# Mutating a minibinder against an AraC family regulator

The target is an AraC family transcriptional regulator from Pseudomonadota.

Target sequence: MSDQSDHLRQIAAVDGHGYRIGKAIDWLKTNIASPLRVEELASRVQMSTPSFHHHFRQLAGMSPLRYQKWLRLNEARRLMLNEHYDVTTAAYAVGYESLSHFSREYTRMFGESPKRDITELRKSAGKL

Starting minibinder: MDEGLTEEQKAIKFLSEYRVRFLIDFAKQGMPISELAEIAKNIIAGLSPEEREMFEAVAKELIQ

Structure prediction before any mutation:
Amino acid sequence: MSDQSDHLRQIAAVDGHGYRIGKAIDWLKTNIASPLRVEELASRVQMSTPSFHHHFRQLAGMSPLRYQKWLRLNEARRLMLNEHYDVTTAAYAVGYESLSHFSREYTRMFGESPKRDITELRKSAGKL
Amino acid sequence: MDEGLTEEQKAIKFLSEYRVRFLIDFAKQGMPISELAEIAKNIIAGLSPEEREMFEAVAKELIQ
Repeated sequence: MSDQSDHLRQIAAVDGHGYRIGKAIDWLKTNIASPLRVEELASRVQMSTPSFHHHFRQLAGMSPLRYQKWLRLNEARRLMLNEHYDVTTAAYAVGYESLSHFSREYTRMFGESPKRDITELRKSAGKL
Repeated sequence: MDEGLTEEQKAIKFLSEYRVRFLIDFAKQGMPISELAEIAKNIIAGLSPEEREMFEAVAKELIQ
């Protein structure tokens, strides 16, 4: 029942760094709201901090901090759109402690403020 | 699943599948196209020629 377990074992047989980065990604996905300290995450998967940064970027195409921001912003977007969270509740649910900080990073990522983005997404979904 | 591939090629294919699944998941989650393109470019820039060839082949297979 865990196809991911079998795939991770195959990665481990060939490239130990890929397996360790995969475990770090799983941790980030299941701990979205937790503060990220890259040094601690690297240590959790038994990698030096420089090696972790290098191999994480090589696998994911972005830094670990940028990946966490994406996870948080996307989950907040899902909460607002699909679960009808207001902006404040969504921001705090994904680990932000400042609504202005959340709104700024959301706008940088998606090009629109949280409220406008959800309004536009609902218009697009209604047309489909 | 991996008919006709050596063990080394199977491992490279598996990592390539992992990378392509990242991009597919980001797209399904609504990541902007400009961000997806930047991420794909960063991934490709870090790949060896053999890894790049496999990544492109897997992308064709999984995105269809």

Every structure and ranking here is a computed prediction, not a measurement.

## 1. N42K

N42K ranks far lower than the starting design, which remains the baseline. In the binder's second helix, Asn42 rests against target Gly61 and hydrogen-bonds to its backbone. The lysine variant yields no reliable pose, so its contacts are unknown. A long, positive side chain may be unwelcome near the target's Arg57 and Arg66.

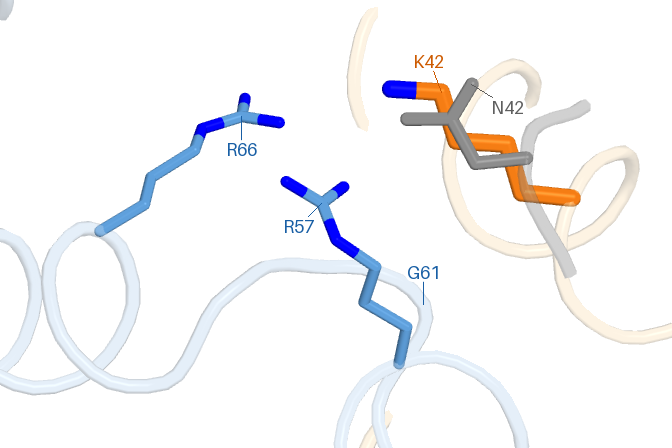
N42K, with the old side chain in gray, the new one in orange, and target Arg57, Gly61 and Arg66 in blue. Only one of the repeated predictions is pictured each time, with dashes for its possible hydrogen bonds; a bond that most other predictions lack is treated as absent in the text.

## 2. F14V

F14V comes out ahead in the prediction and becomes the baseline. Phe14, in the binder's first helix, lies against target His7 and Ile11. Valine keeps Ile11 and meets target Gln10 and Val14, while binder Arg21 gains a hydrogen bond to His7. The smaller hydrophobic side chain may fit more easily against this stretch of the target.

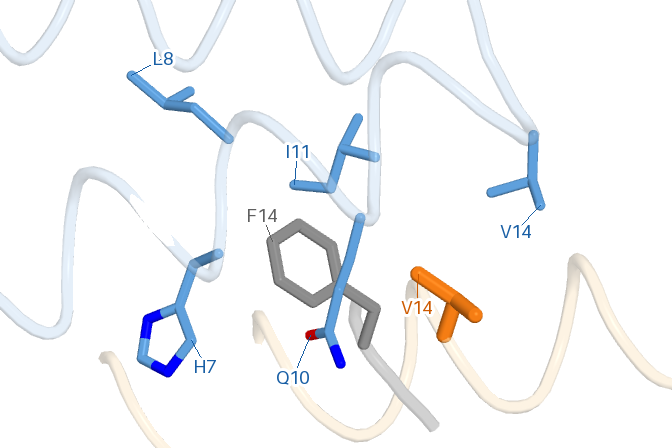
F14V beside target His7, Gln10, Ile11 and Val14.

## 3. G46H

With G46H, the design ranks lower, so glycine stays. The backbone of binder Gly46, in the second helix, hydrogen-bonds to target Gln58. Histidine only grazes that residue, and the bond between binder Arg21 and target His7 also disappears. Having no side chain probably lets glycine bring its backbone close enough to bond.

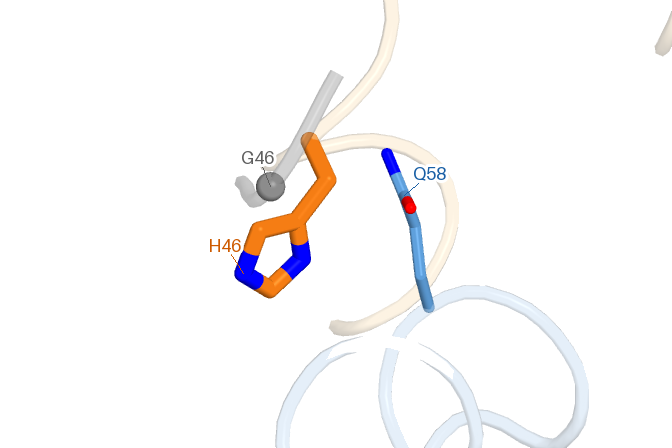
G46H beside target Gln58.

## 4. A11I, R21A and Q29Y

Together, A11I, R21A and Q29Y fall far behind the baseline and are dropped. Along the binder's first helix, position 11 moves from target Val14 to Asp15, and Ala21 loses arginine's hydrogen bond to target His7. Binder Tyr29 lies against target Trp70 and Asn74 without glutamine's bond to Trp70. Losing these polar links may hurt, but no single mutation can be blamed.

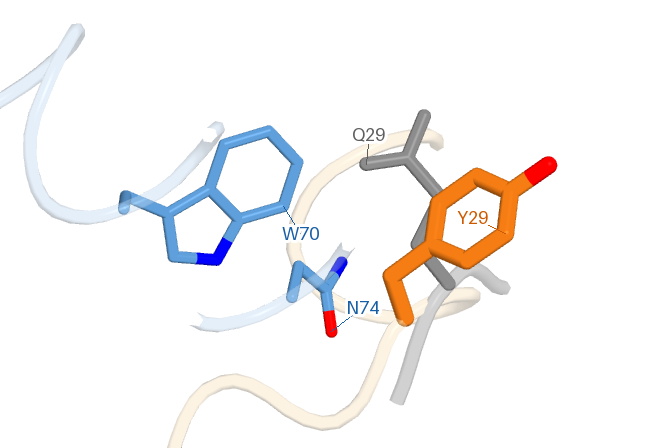
Q29Y beside target Trp70 and Asn74.

## 5. F26A

F26A comes out behind in the prediction and is not kept. Phe26, in the binder's first helix, covers target Met62, Tyr67 and Trp70, whereas alanine reaches only Trp70. Binder Phe22 trades target Ile25 for Met62, and binder Gln29 loses its hydrogen bond to Trp70. A methyl group seems too small for this hydrophobic patch.

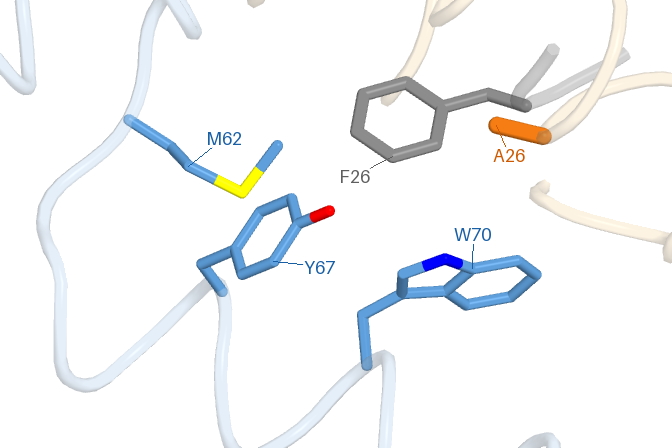
F26A beside target Met62, Tyr67 and Trp70.

## 6. V14I, R19Q and Q29K

The variant with V14I, R19Q and Q29K ranks about level with the baseline, which stands. The pose shifts, and binder Ile14 merely brushes target Asp15. Like arginine, binder Gln19 bonds to the backbone of target Gln58 and touches Leu59. Binder Lys29 lies on target Trp70 without a hydrogen bond, close to the like charge of the target's own Lys29. New packing elsewhere, including binder Phe22 on target Leu59, may offset these apparent costs.

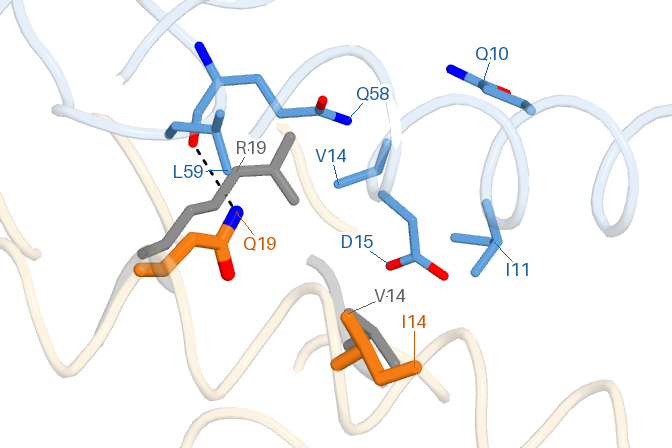
V14I and R19Q beside target Gln10, Ile11, Val14, Asp15, Gln58 and Leu59.

## 7. N42T

N42T leaves the ranking essentially unchanged, and the baseline keeps asparagine. Threonine touches target Arg57 and Gly61 but makes no bond to the Gly61 backbone, and binder Ile43 leaves target Ala60. That hydrogen bond thus looks replaceable, suggesting that lysine's earlier trouble comes from its length or charge.

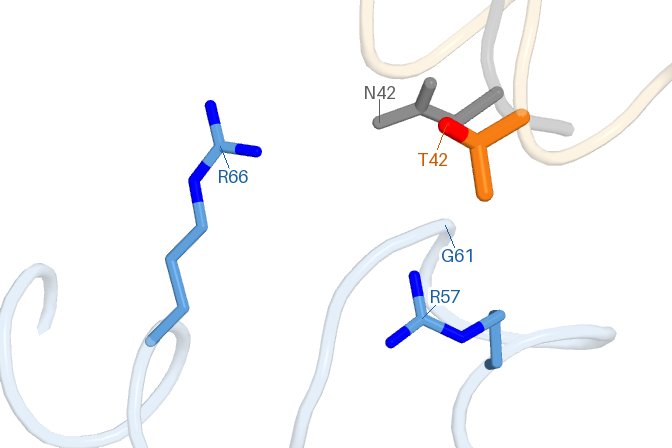
N42T beside target Arg57, Gly61 and Arg66.

## 8. E17N

E17N comes out neither ahead nor behind and is not carried forward. Glu17, in the binder's first helix, only skims target Gln10, and asparagine finds no consistent partner. At such a peripheral position, removing a charge appears to matter little.

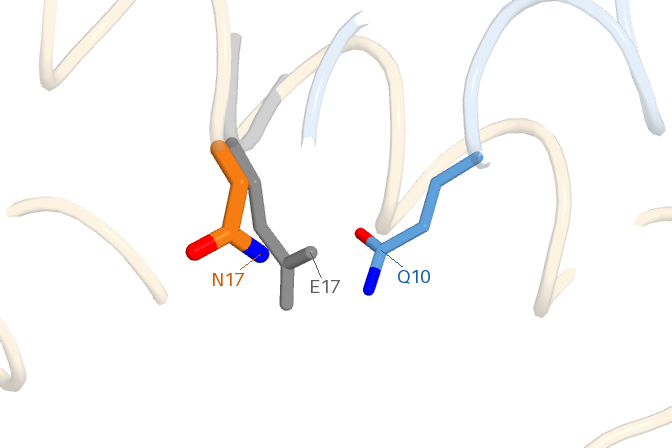
E17N beside target Gln10.

## 9. F22K, Q29M and I39W

Combining F22K, Q29M and I39W puts the variant far behind, leaving the baseline in place. In the baseline, binder Phe22 sits against target Ile25, Ala60 and Tyr67, binder Gln29 bonds to target Trp70, and binder Ile39 covers target Gly61 and Met62. The variant cannot be placed with confidence. Burying lysine's charge in a hydrophobic patch is a plausible cause, though either other mutation could contribute.

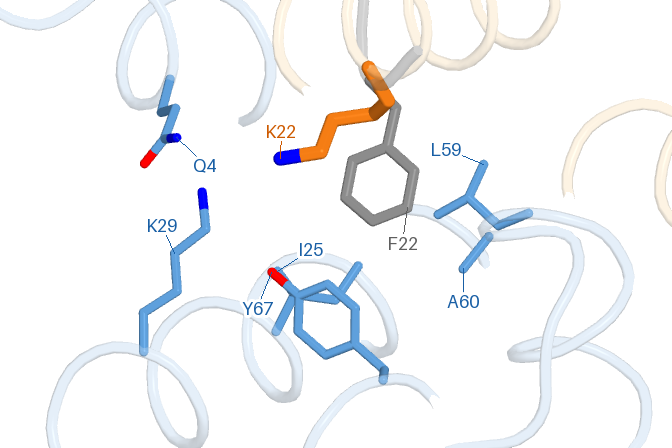
F22K, with the variant laid onto the earlier design's pose, beside target Ile25, Leu59, Ala60 and Tyr67.

## 10. F26L

F26L ranks far higher and becomes the baseline. Of phenylalanine's target partners, leucine retains only Trp70. Meanwhile, binder Phe22 picks up target Met62 and binder Tyr18 reaches target Ile25, although binder Arg21 loses its bond to target His7.

Alanine also lets Phe22 reach Met62, so that contact alone cannot explain the gain. Unlike alanine, leucine preserves Phe22's contact with Ile25 and the bond from binder Gln29 to Trp70. Its intermediate size may fill the space while letting its neighbors settle.

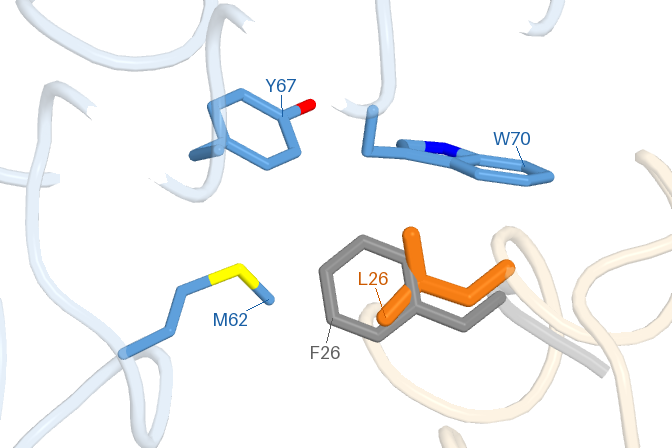
F26L beside target Met62, Tyr67 and Trp70.

## 11. V14T, L15M and R19Q

V14T, L15M and R19Q together come out ahead, and all three enter the baseline. By now, binder position 14 has no stable target contact, whether valine or threonine. Binder Leu15 only grazes target Gly18, while the flexible methionine settles on target Leu59. Binder Gln19 preserves arginine's contacts with target Gln58 and Leu59.

Elsewhere, binder Tyr18 trades target Ile25 for Gly18, binder Phe22 gains Leu59, and binder Asp25 forms a salt bridge with target Lys29. The added packing and charge pairing may explain the result, but the credit belongs to the set.

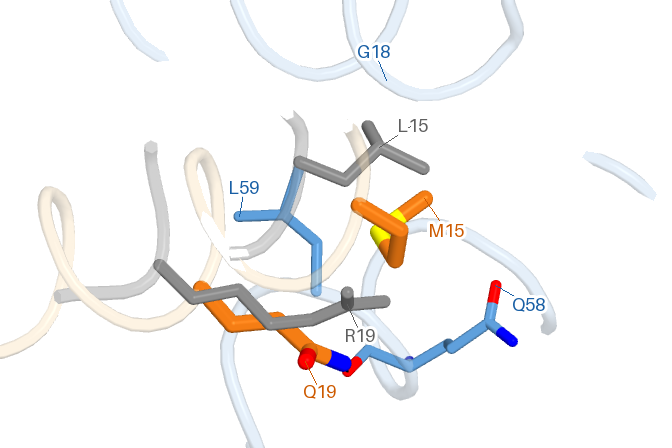
L15M and R19Q beside target Gly18, Gln58 and Leu59.

## 12. M15Y

M15Y roughly ties with the baseline, so methionine stays. Tyrosine keeps target Leu59, adds target Val14, Gly18 and Gln58, and hydrogen-bonds to Gln58 and the Leu59 backbone. Binder Phe22, however, loses Leu59. The contacts do not clearly explain why this richer network brings no gain.

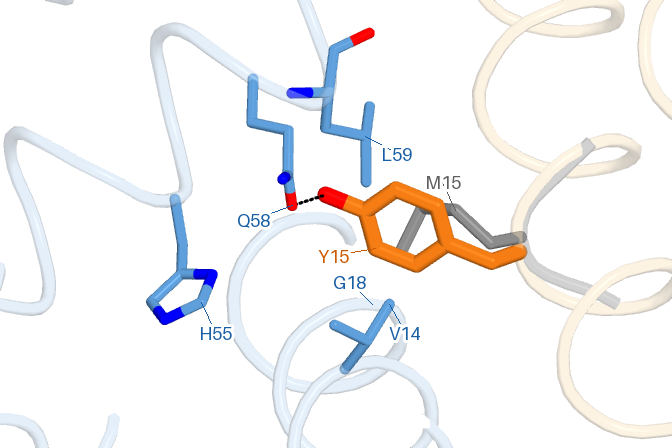
M15Y, with the old binder laid onto the new pose, beside target Val14, Gly18, Gln58 and Leu59.

## 13. Y18M, M31T and E35Q

The prediction places Y18M, M31T and E35Q far behind, and the set is discarded. Binder Met18 keeps target Gly18 and Leu59 but loses the aromatic partner, target Tyr19. In the binder's loop, Thr31 stays on target Trp70, adds Met109 and bonds to Asn74. In its second helix, Gln35 replaces a salt bridge to target Arg66 with a bond to the Met109 backbone. Binder Gln29 also moves from Trp70 to Asn74. The new hydrogen bonds apparently do not repay the losses, though the individual effects cannot be separated.

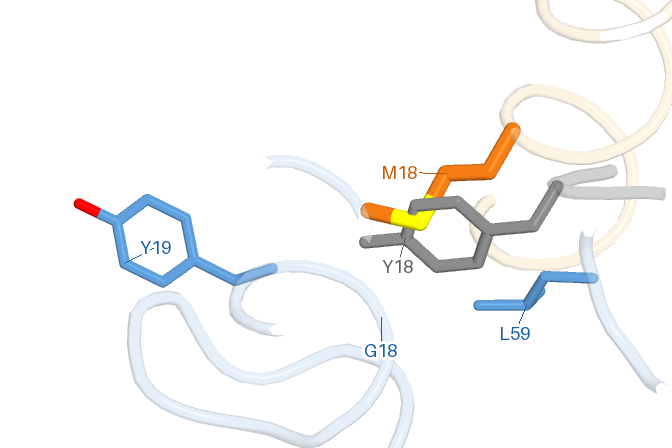
Y18M beside target Gly18, Tyr19 and Leu59.

## 14. D25L

D25L ranks lower, and aspartate is retained. Asp25, in the binder's first helix, pairs with the positive charge of target Lys29, which leucine hardly reaches. Binder Phe22 also loses target Leu59, and contacts around target Trp70 and Asn74 thin out. The salt bridge may help hold the helix in position.

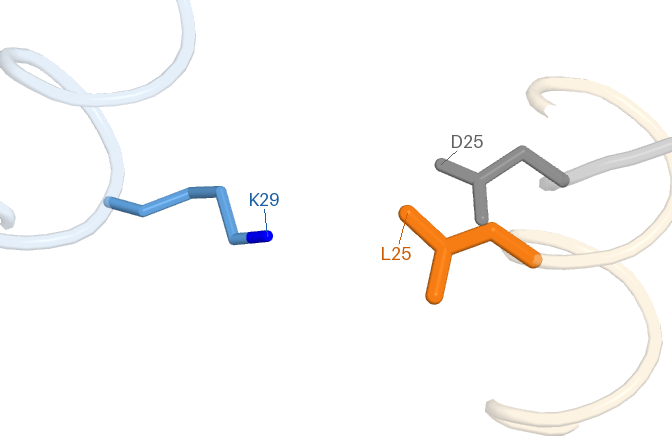
D25L beside target Lys29.

## 15. F22P

F22P comes out behind, and the baseline holds. Binder Phe22 spans target Ile25, Leu59, Ala60, Met62 and Tyr67, but proline keeps only Ile25. Binder Met15 and Tyr18 lose Leu59 as the early part of their helix gains contacts with target Leu8 and Ala12. Proline removes a broad hydrophobic surface and, lacking a backbone NH, may also distort the helix.

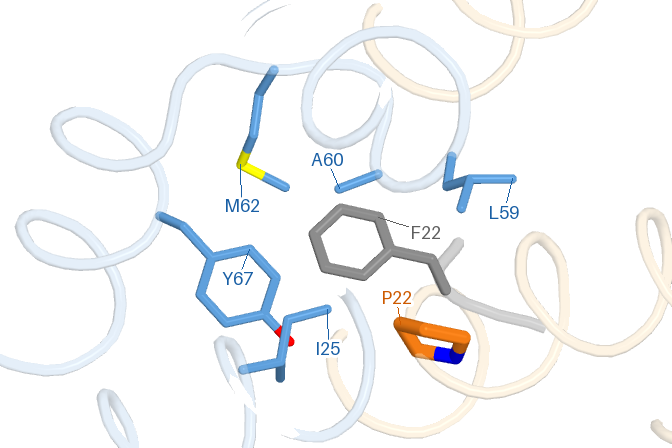
F22P beside target Ile25, Leu59, Ala60, Met62 and Tyr67.

## 16. L26V, M31L and P32L

With L26V, M31L and P32L, the variant ranks far lower and is set aside. Binder Leu26, which in this baseline touches target Tyr67, gives way to a valine on target Trp70. In the binder's loop, Leu31 loses Trp70 and only brushes target Asn74 and Arg77. Binder Leu32 keeps target Phe110 but loses Trp70 and Met109, and binder Gln29 loses its bonds to Trp70 and Asn74. Rigid proline and pliable methionine may shape the loop to this surface, although the change at position 26 could also matter.

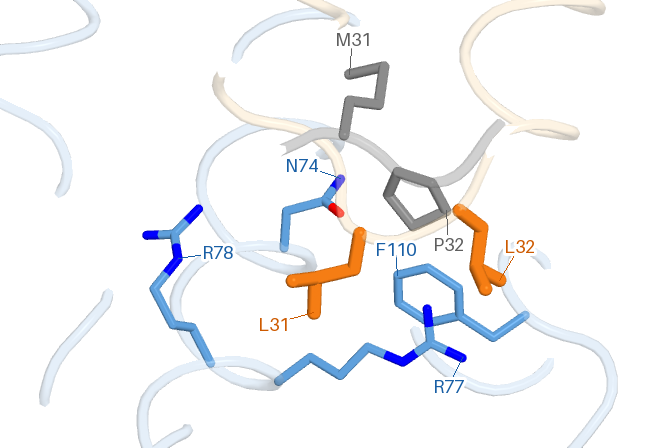
P32L and M31L, with the old binder laid onto the new pose, beside target Asn74, Arg77, Arg78 and Phe110.

## The best design and what the predictions favor

Variant 11 is the best overall. It carries F14T, L15M, R19Q and F26L relative to the start, ranks far higher than that design, and has a confidently predicted interface.

Final sequence: MDEGLTEEQKAIKTMSEYQVRFLIDLAKQGMPISELAEIAKNIIAGLSPEEREMFEAVAKELIQ

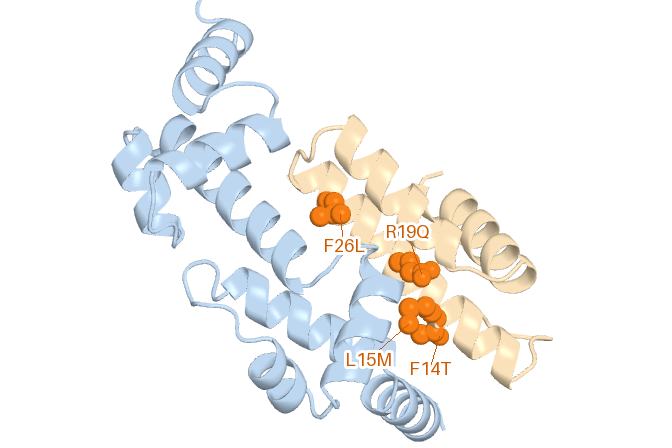
The final complex, with the target in pale blue, the binder in pale orange and side chains that differ from the start as orange spheres.

The predictions favor a binder that covers the target's hydrophobic surface around Ile25, Leu59, Met62 and Tyr67. The ring of binder Phe22 sits at the center, supported by Tyr18 and by methionine or tyrosine at position 15. At binder position 26, medium-sized leucine does better than either phenylalanine or alanine. The binder's Met31 and Pro32 extend the packing over target Trp70, Met109 and Phe110, while its Ile39 and Ile43 cover target Ala60 to Met62.

Around this core, the favored design pairs binder Asp25 with target Lys29, and binder Glu35 and Glu38 with target Arg66, though only Asp25 is tested alone. Binder Gln19 and Gln29 supply hydrogen bonds to the target's Gln58 backbone and Trp70, respectively. Binder position 42 accepts asparagine or threonine, position 46 prefers glycine to histidine, and position 14 does better with something smaller than phenylalanine.

For predicted binding, avoid lysine at binder position 42, proline at 22, alanine at 26 and replacing the acid at 25 with leucine. Be wary, too, of combined mutations that disturb the contacts around target Trp70.